Designing a small helical binder for RecU

The target is RecU from Entomoplasmatales, a resolvase that cuts the four-way DNA structures called Holliday junctions. The site combines a largely hydrophobic helix face, an acidic stretch where a loop meets a strand, and a loop mixing serines with hydrophobic side chains.

The target sequence, possibly a single domain of the protein: MIPLKNKGMFLETILNITNKKYNDENICLVNKIPTNFKILSNEFSDKRTFVFDQNYNCDYIGVYKGEYIEFEAKETSKKYFDFNLIRNNQNEKMQKVNNYGGLSFLIIYFSEFETYFLADYISVKQWVFNNKKRVPYEWFTKFAYEIFLSSDLKLDYLKGINNILKK

The starting design, a 65-residue minibinder that meets the site with two helices: DDREERREEQIERMAENVEERGRLVIELMRNFHGSEDPEESEVVEQALDRFQRLLRRLLRRLEER

Every structure and outcome here is computed rather than measured. Each candidate is built from the running best and compared with it. Target residues are always labelled as such, and all others belong to the binder.

1. How does binding fare with glutamate in place of Pro38 and tyrosine in place of Arg61? Result: Predicted binding is greatly impaired. Neither position, both in the second helix, has a steady target contact before or after. Val43 gains packing against target Leu153, but the contacts do not explain the loss. The starting design remains the running best.

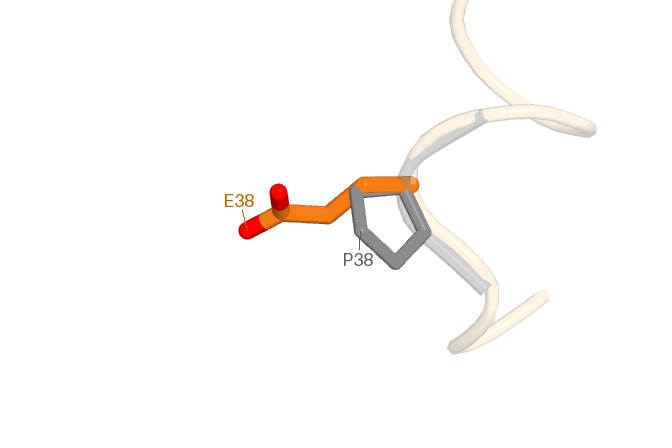
Glutamate (orange) in place of Pro38 (gray), with target residues, elsewhere blue, too distant to be drawn. The close-ups each come from a single predicted structure, whose polar contacts are dashed; only those that persist from model to model count as bonds in the text.

2. Does leucine in place of Gln10, with lysine in place of Leu55, raise, lower or preserve binding? Result: It raises predicted binding. In the first helix, Gln10 has no steady partner, whereas leucine rests against target Phe113, plausibly covering a hydrophobic surface. Met14 joins it, and Arg61 gains a salt bridge to target Glu112. Position 55 stays out of contact, though it may contribute. Both substitutions are carried forward.

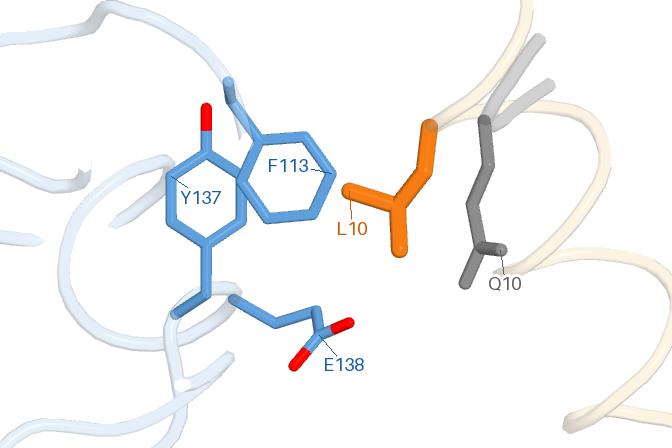
Leucine in place of Gln10 near target Phe113, Tyr137 and Glu138, with the old binder overlaid on the new pose.

3. What happens with histidine in place of Leu24 and phenylalanine in place of Leu28? Result: Predicted binding decreases sharply. Leu24 lies along target Leu149, Ser150 and Ser151, but the more polar histidine only grazes target Leu149. Phe28 keeps the contacts with target Ser151 and Leu153 and adds target Leu149. The binder shifts, and despite new contacts elsewhere, Leu10, Met14 and Asn17 lose their hold on target Phe113.

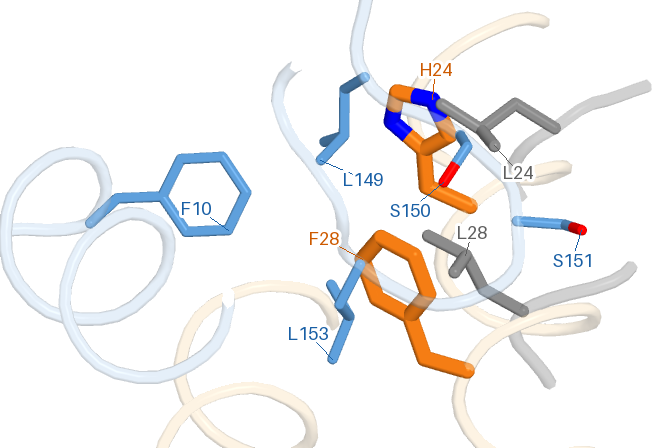
Histidine and phenylalanine in place of Leu24 and Leu28, near target Phe10, Leu149, Ser151 and Leu153.

4. Does asparagine in place of Leu24, with glutamate in place of Arg57, improve on the running best? Result: No, predicted binding declines steeply, and no reliable pose emerges. Arg57 normally forms a salt bridge with target Glu112 and hydrogen bonds to the backbone of target Ser111 and Glu112. Glutamate would probably be repelled there, while asparagine gives up the hydrophobic surface of Leu24.

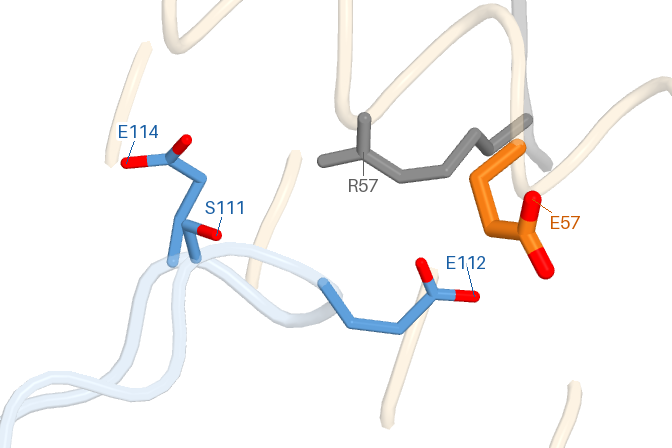
Glutamate in place of Arg57, overlaid on the earlier pose beside target Ser111, Glu112 and Glu114.

5. What is the net effect of arginine in place of Glu20 and tyrosine in place of Arg61? Result: A net gain in predicted binding. Glu20 only brushes target Phe148, while the longer arginine packs against it. Tyr61 trades a salt bridge to target Glu112 for hydrogen bonds to target Lys79 and Glu112, removing a positive charge near that lysine. Salt bridges also form from Arg21 to target Glu114 and from Glu40 to target Lys21. Tyr61 features in candidate 1 too, so any benefit may depend on its company. Both substitutions join the running best.

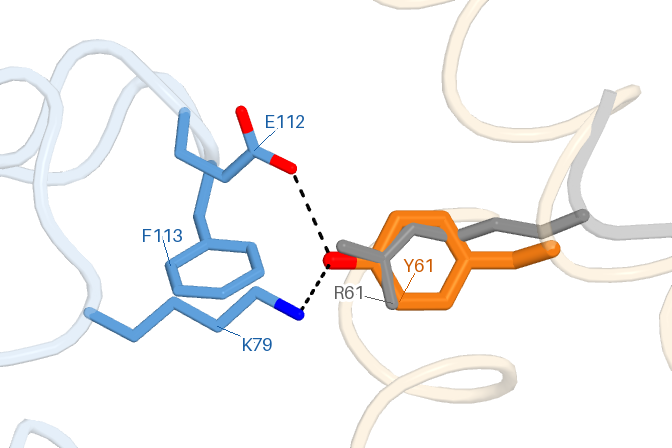
Tyrosine in place of Arg61, beside target Lys79, Glu112 and Phe113.

6. Would binding be better or worse with alanine in place of both Glu9 and Leu28? Result: Far worse, by prediction, with no dependable pose. Glu9 has no steady target contact, but Leu28 nestles against target Ser151 and Leu153. Alanine is probably too short to fill that space.

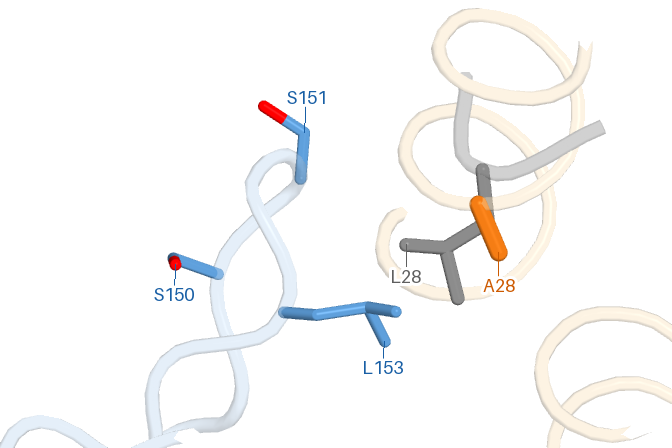
Alanine in place of Leu28, overlaid on the earlier pose beside target Ser150, Ser151 and Leu153.

7. What is the outcome of arginine in place of Asn31 and leucine in place of Val43? Result: Modelled binding is severely impaired, and the pose is uncertain. Asn31 normally hydrogen bonds to the backbone of target Ser151. Val43 sits among target Phe10, Thr13, Ile14, Ile17 and Leu153, where leucine may be too large, although this pair cannot separate the two effects.

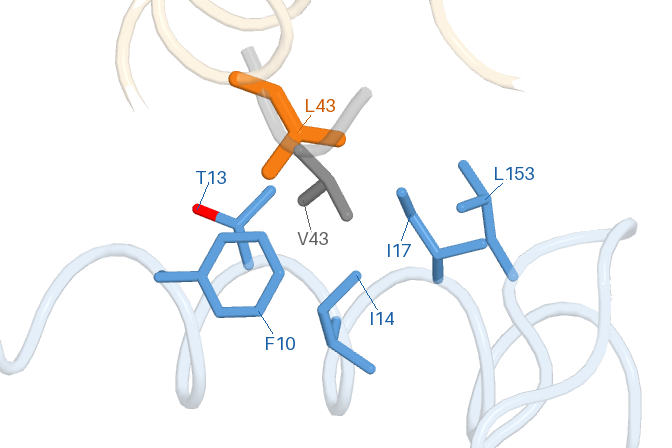
Leucine in place of Val43, among target Phe10, Thr13, Ile14, Ile17 and Leu153.

8. Is binding raised, lowered or preserved by glycine in place of Arg20 and tyrosine in place of Leu54? Result: Predicted binding is greatly lowered, leaving no trustworthy pose. Glycine removes the side chain that covers target Phe148 and may loosen the first helix. Tyrosine may crowd the spot where Leu54 meets target Phe113 and Glu114.

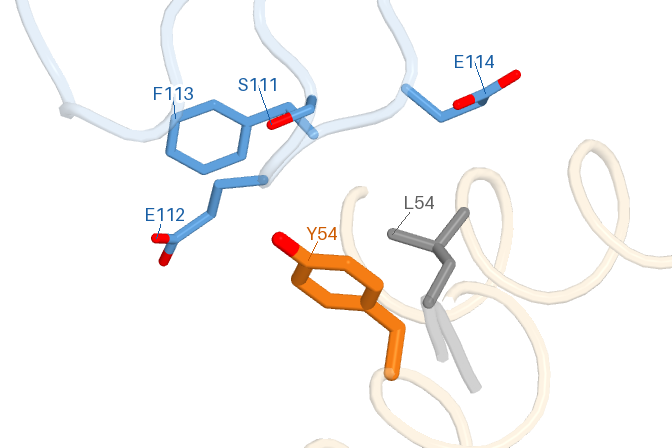
Tyrosine in place of Leu54, beside target Ser111, Glu112, Phe113 and Glu114.

9. What happens to binding with alanine in place of Leu28 and glutamate in place of Pro38? Result: It is predicted to drop steeply, and the binder cannot be placed reliably. Lost packing against target Ser151 and Leu153 is again a likely cause. Pro38 has no steady contact, but Glu38 also appears in candidate 1 and may do harm of its own.

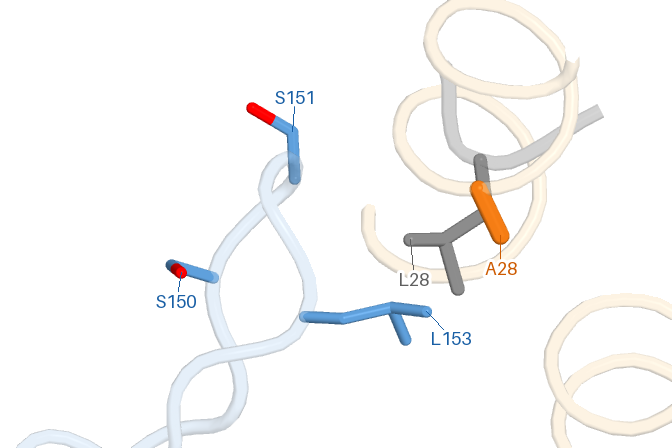
Alanine in place of Leu28, set on the earlier pose near target Ser150, Ser151 and Leu153.

10. Does binding improve with lysine in place of Arg50 and tyrosine in place of Leu54? Result: No, computed binding declines sharply, without a settled pose. Arg50 lies against target Phe10 and Glu114, forms a salt bridge with target Glu75 and hydrogen bonds to target Tyr109. Lysine keeps the charge but lacks the flat, branched tip that may support this network. Tyr54, replacing the leucine at target Phe113 and Glu114, is also suspect.

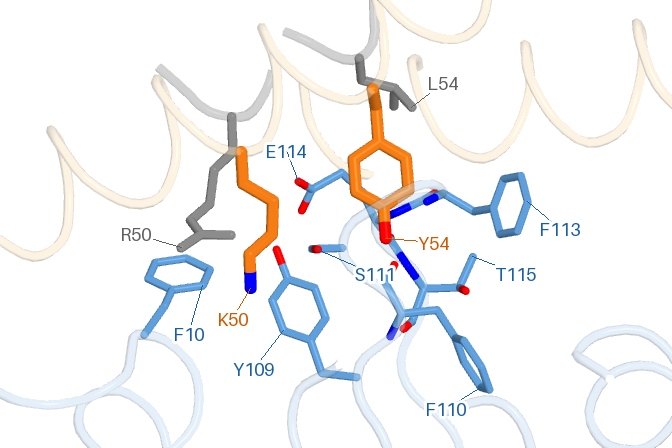
Lysine and tyrosine in place of Arg50 and Leu54, overlaid on the earlier pose near target Phe10, Tyr109, Phe113 and Glu114.

11. What is the net effect of arginine in place of Asn31 and alanine in place of Glu63? Result: Essentially none on predicted binding. Arg31 keeps the hydrogen bond to the backbone of target Ser151, also bonds to its side chain and leans on target Asp152. Glu39 gains a hydrogen bond to target Asn16, and position 63 stays out of contact. The extra contacts bring no evident advantage, so the running best stands.

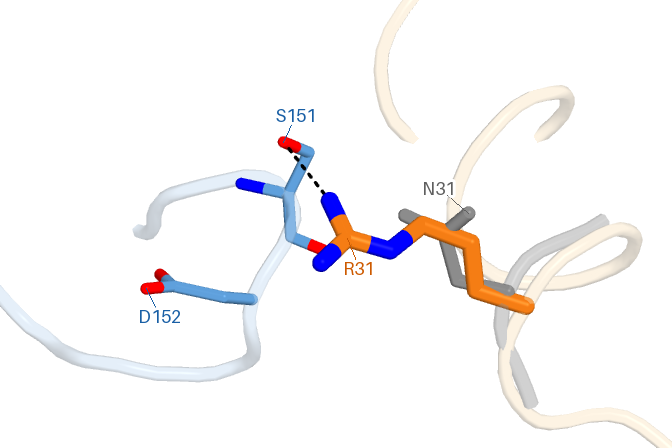
Arginine in place of Asn31, beside target Ser151 and Asp152.

12. Would the design bind more or less tightly with proline in place of Leu28 and aspartate in place of Glu39? Result: Much less tightly in the prediction, with no reliable pose. Proline probably disrupts the first helix as well as the packing against target Ser151 and Leu153. Aspartate shortens a side chain that rests on target Thr13 and Ile17, which may add to the loss.

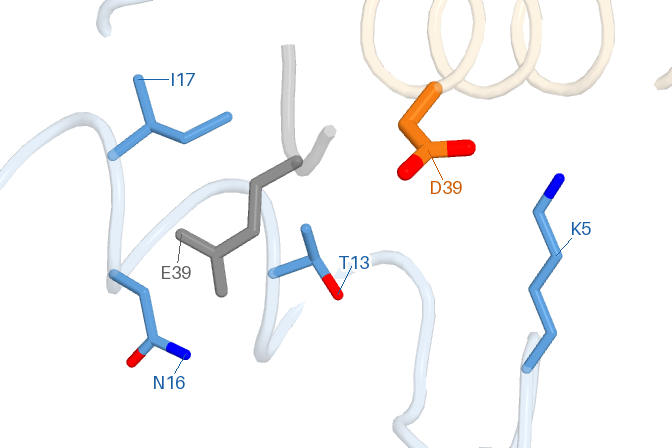
Aspartate in place of Glu39, overlaid on the earlier pose near target Lys5, Thr13, Asn16 and Ile17.

13. How does binding fare with valine in place of Arg50 and tyrosine in place of Arg57? Result: Predicted binding is heavily impaired, and the pose is unresolved. The second helix loses the arginines that pair with target Glu75 and Glu112. Neither neutral replacement can form a salt bridge, which probably leaves this acidic surface poorly matched.

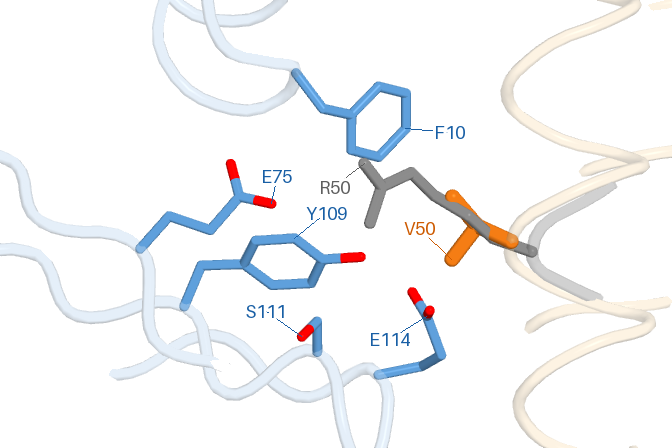
Valine in place of Arg50, overlaid on the earlier pose near target Phe10, Glu75, Tyr109 and Glu114.

14. Does leucine in place of Val43, with alanine in place of Glu64, raise, lower or preserve binding? Result: It greatly lowers modelled binding, and no dependable pose is found. Glu64 has no steady partner, so suspicion falls on Leu43. Together with candidates 7 and 11, this suggests that leucine fits poorly against the target helix bearing Phe10, Ile14 and Ile17.

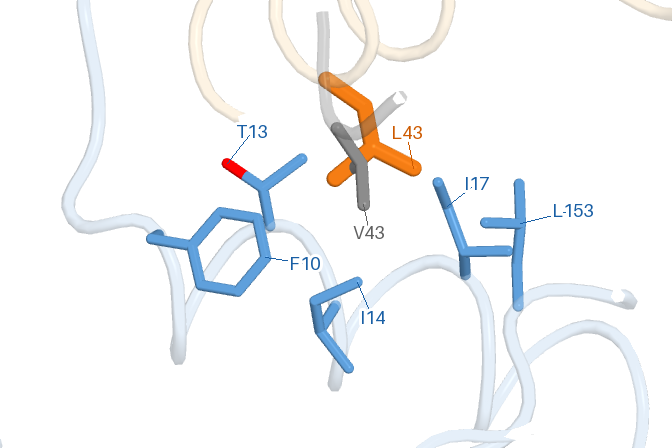
Leucine in place of Val43, facing target Phe10, Thr13, Ile14, Ile17 and Leu153.

15. What happens with glutamine in place of Arg21 and isoleucine in place of Val43? Result: Predicted binding falls sharply, and the binder's placement is uncertain. Arg21 engages both the charge and the backbone of target Glu114, and glutamine cannot keep the salt bridge. Isoleucine branches like valine but adds a carbon, possibly too much for that snug hydrophobic site. Either could be responsible.

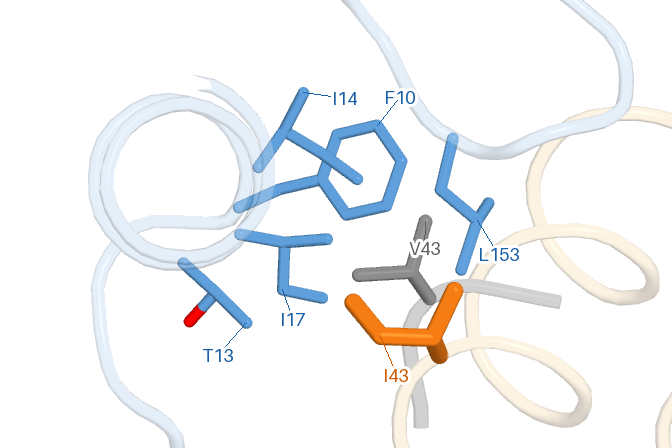
Isoleucine in place of Val43, among target Phe10, Thr13, Ile14, Ile17 and Leu153.

16. Does tyrosine in place of Phe32, with phenylalanine in place of Leu54, improve on the running best? Result: No, expected binding declines greatly, with no trustworthy pose. Phe32 rests against target Asp152 and Leu153, where an added hydroxyl may be hard to accommodate. Phe54, like the earlier tyrosine, may be too bulky beside target Phe113 and Glu114.

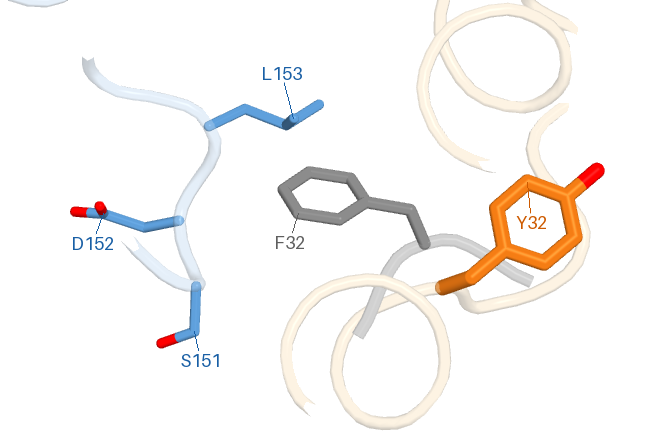
Tyrosine in place of Phe32, overlaid on the earlier pose beside target Ser151, Asp152 and Leu153.

17. What is the net effect of phenylalanine in place of Leu24 and glutamine in place of Arg57? Result: A large net loss in predicted binding. Phe24 still meets target Leu149, Ser150 and Ser151, but Gln57 hardly reaches target Glu112, losing the salt bridge and backbone hydrogen bonds. Leu10 and Arg13 also part from target Tyr137 and Thr141, respectively, and Asn17 from target Glu114. The missing arginine is a plausible cause, though the larger ring may share the blame.

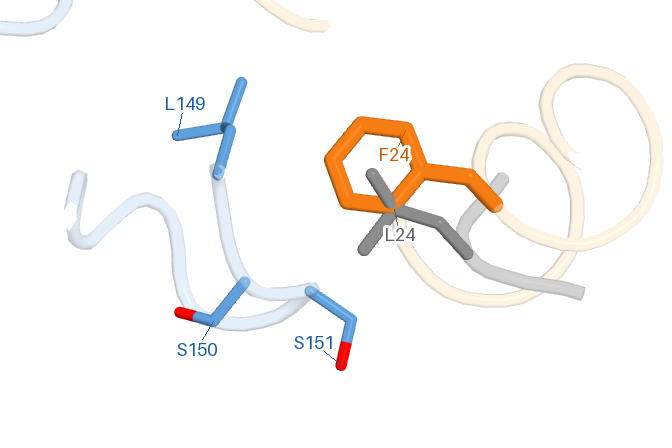
Phenylalanine in place of Leu24, beside target Leu149, Ser150 and Ser151.

18. Would binding be better or worse with alanine in place of Leu28 and arginine in place of Asn31? Result: Far worse, as computed, without a reliable pose. Arg31 keeps its hold on target Ser151 in candidate 11 and seems tolerated there. The likelier problem is losing the packing of Leu28 against target Ser151 and Leu153.

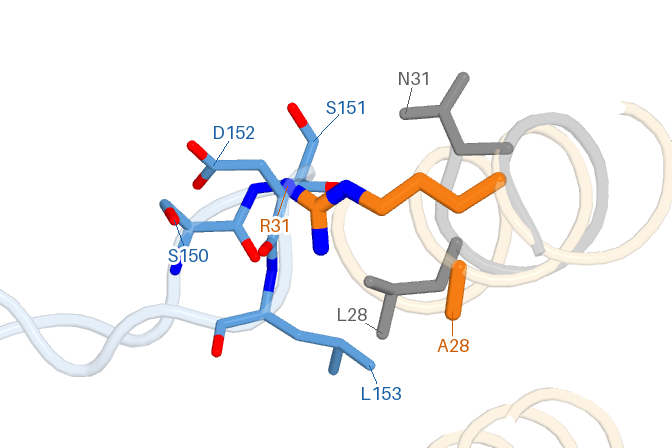
Alanine and arginine in place of Leu28 and Asn31, overlaid on the earlier pose near target Ser151, Asp152 and Leu153.

The best design overall is candidate 5, which has a confidently modelled interface and is predicted to bind far better than the start. It carries leucine in place of Gln10, arginine in place of Glu20, lysine in place of Leu55 and tyrosine in place of Arg61.

Its sequence: DDREERREELIERMAENVERRGRLVIELMRNFHGSEDPEESEVVEQALDRFQRLKRRLLRYLEER

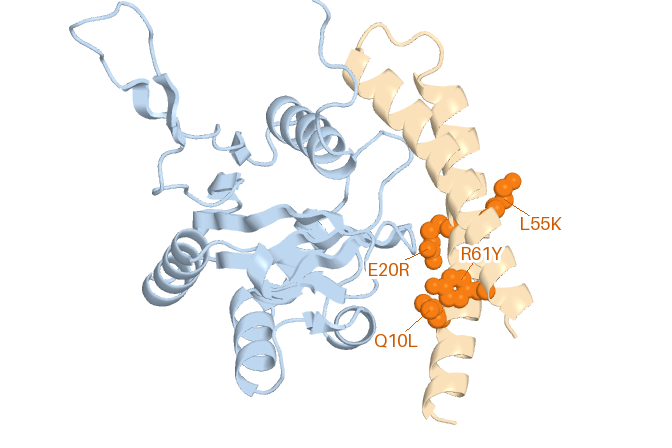
The final complex, with the target pale blue, the binder pale orange and side chains that differ from the start as orange spheres.

For this target, the predictions favor a closely fitted hydrophobic center: a compact valine at 43 against the target helix, and Leu24, Leu28 and Phe32 along the target loop from Leu149 to Leu153. Around target Phe113, they favor nonaromatic hydrophobic side chains at 10, 14 and 54.

They also favor arginines at 21, 50 and 57, paired with target Glu114, Glu75 and Glu112, respectively, and side chains at 17 and 31 that hydrogen bond to the target backbone. At the edges, a long side chain at 20 reaching target Phe148 and a neutral hydrogen bonding group at 61 near target Lys79 are favored together.

Because substitutions come in pairs, individual effects remain inferences. The predictions argue most consistently against replacing Leu28 or enlarging Val43. They also discourage aromatic rings at 54, polar or bulkier residues at 24, and giving up the arginines that face the target's acidic surface.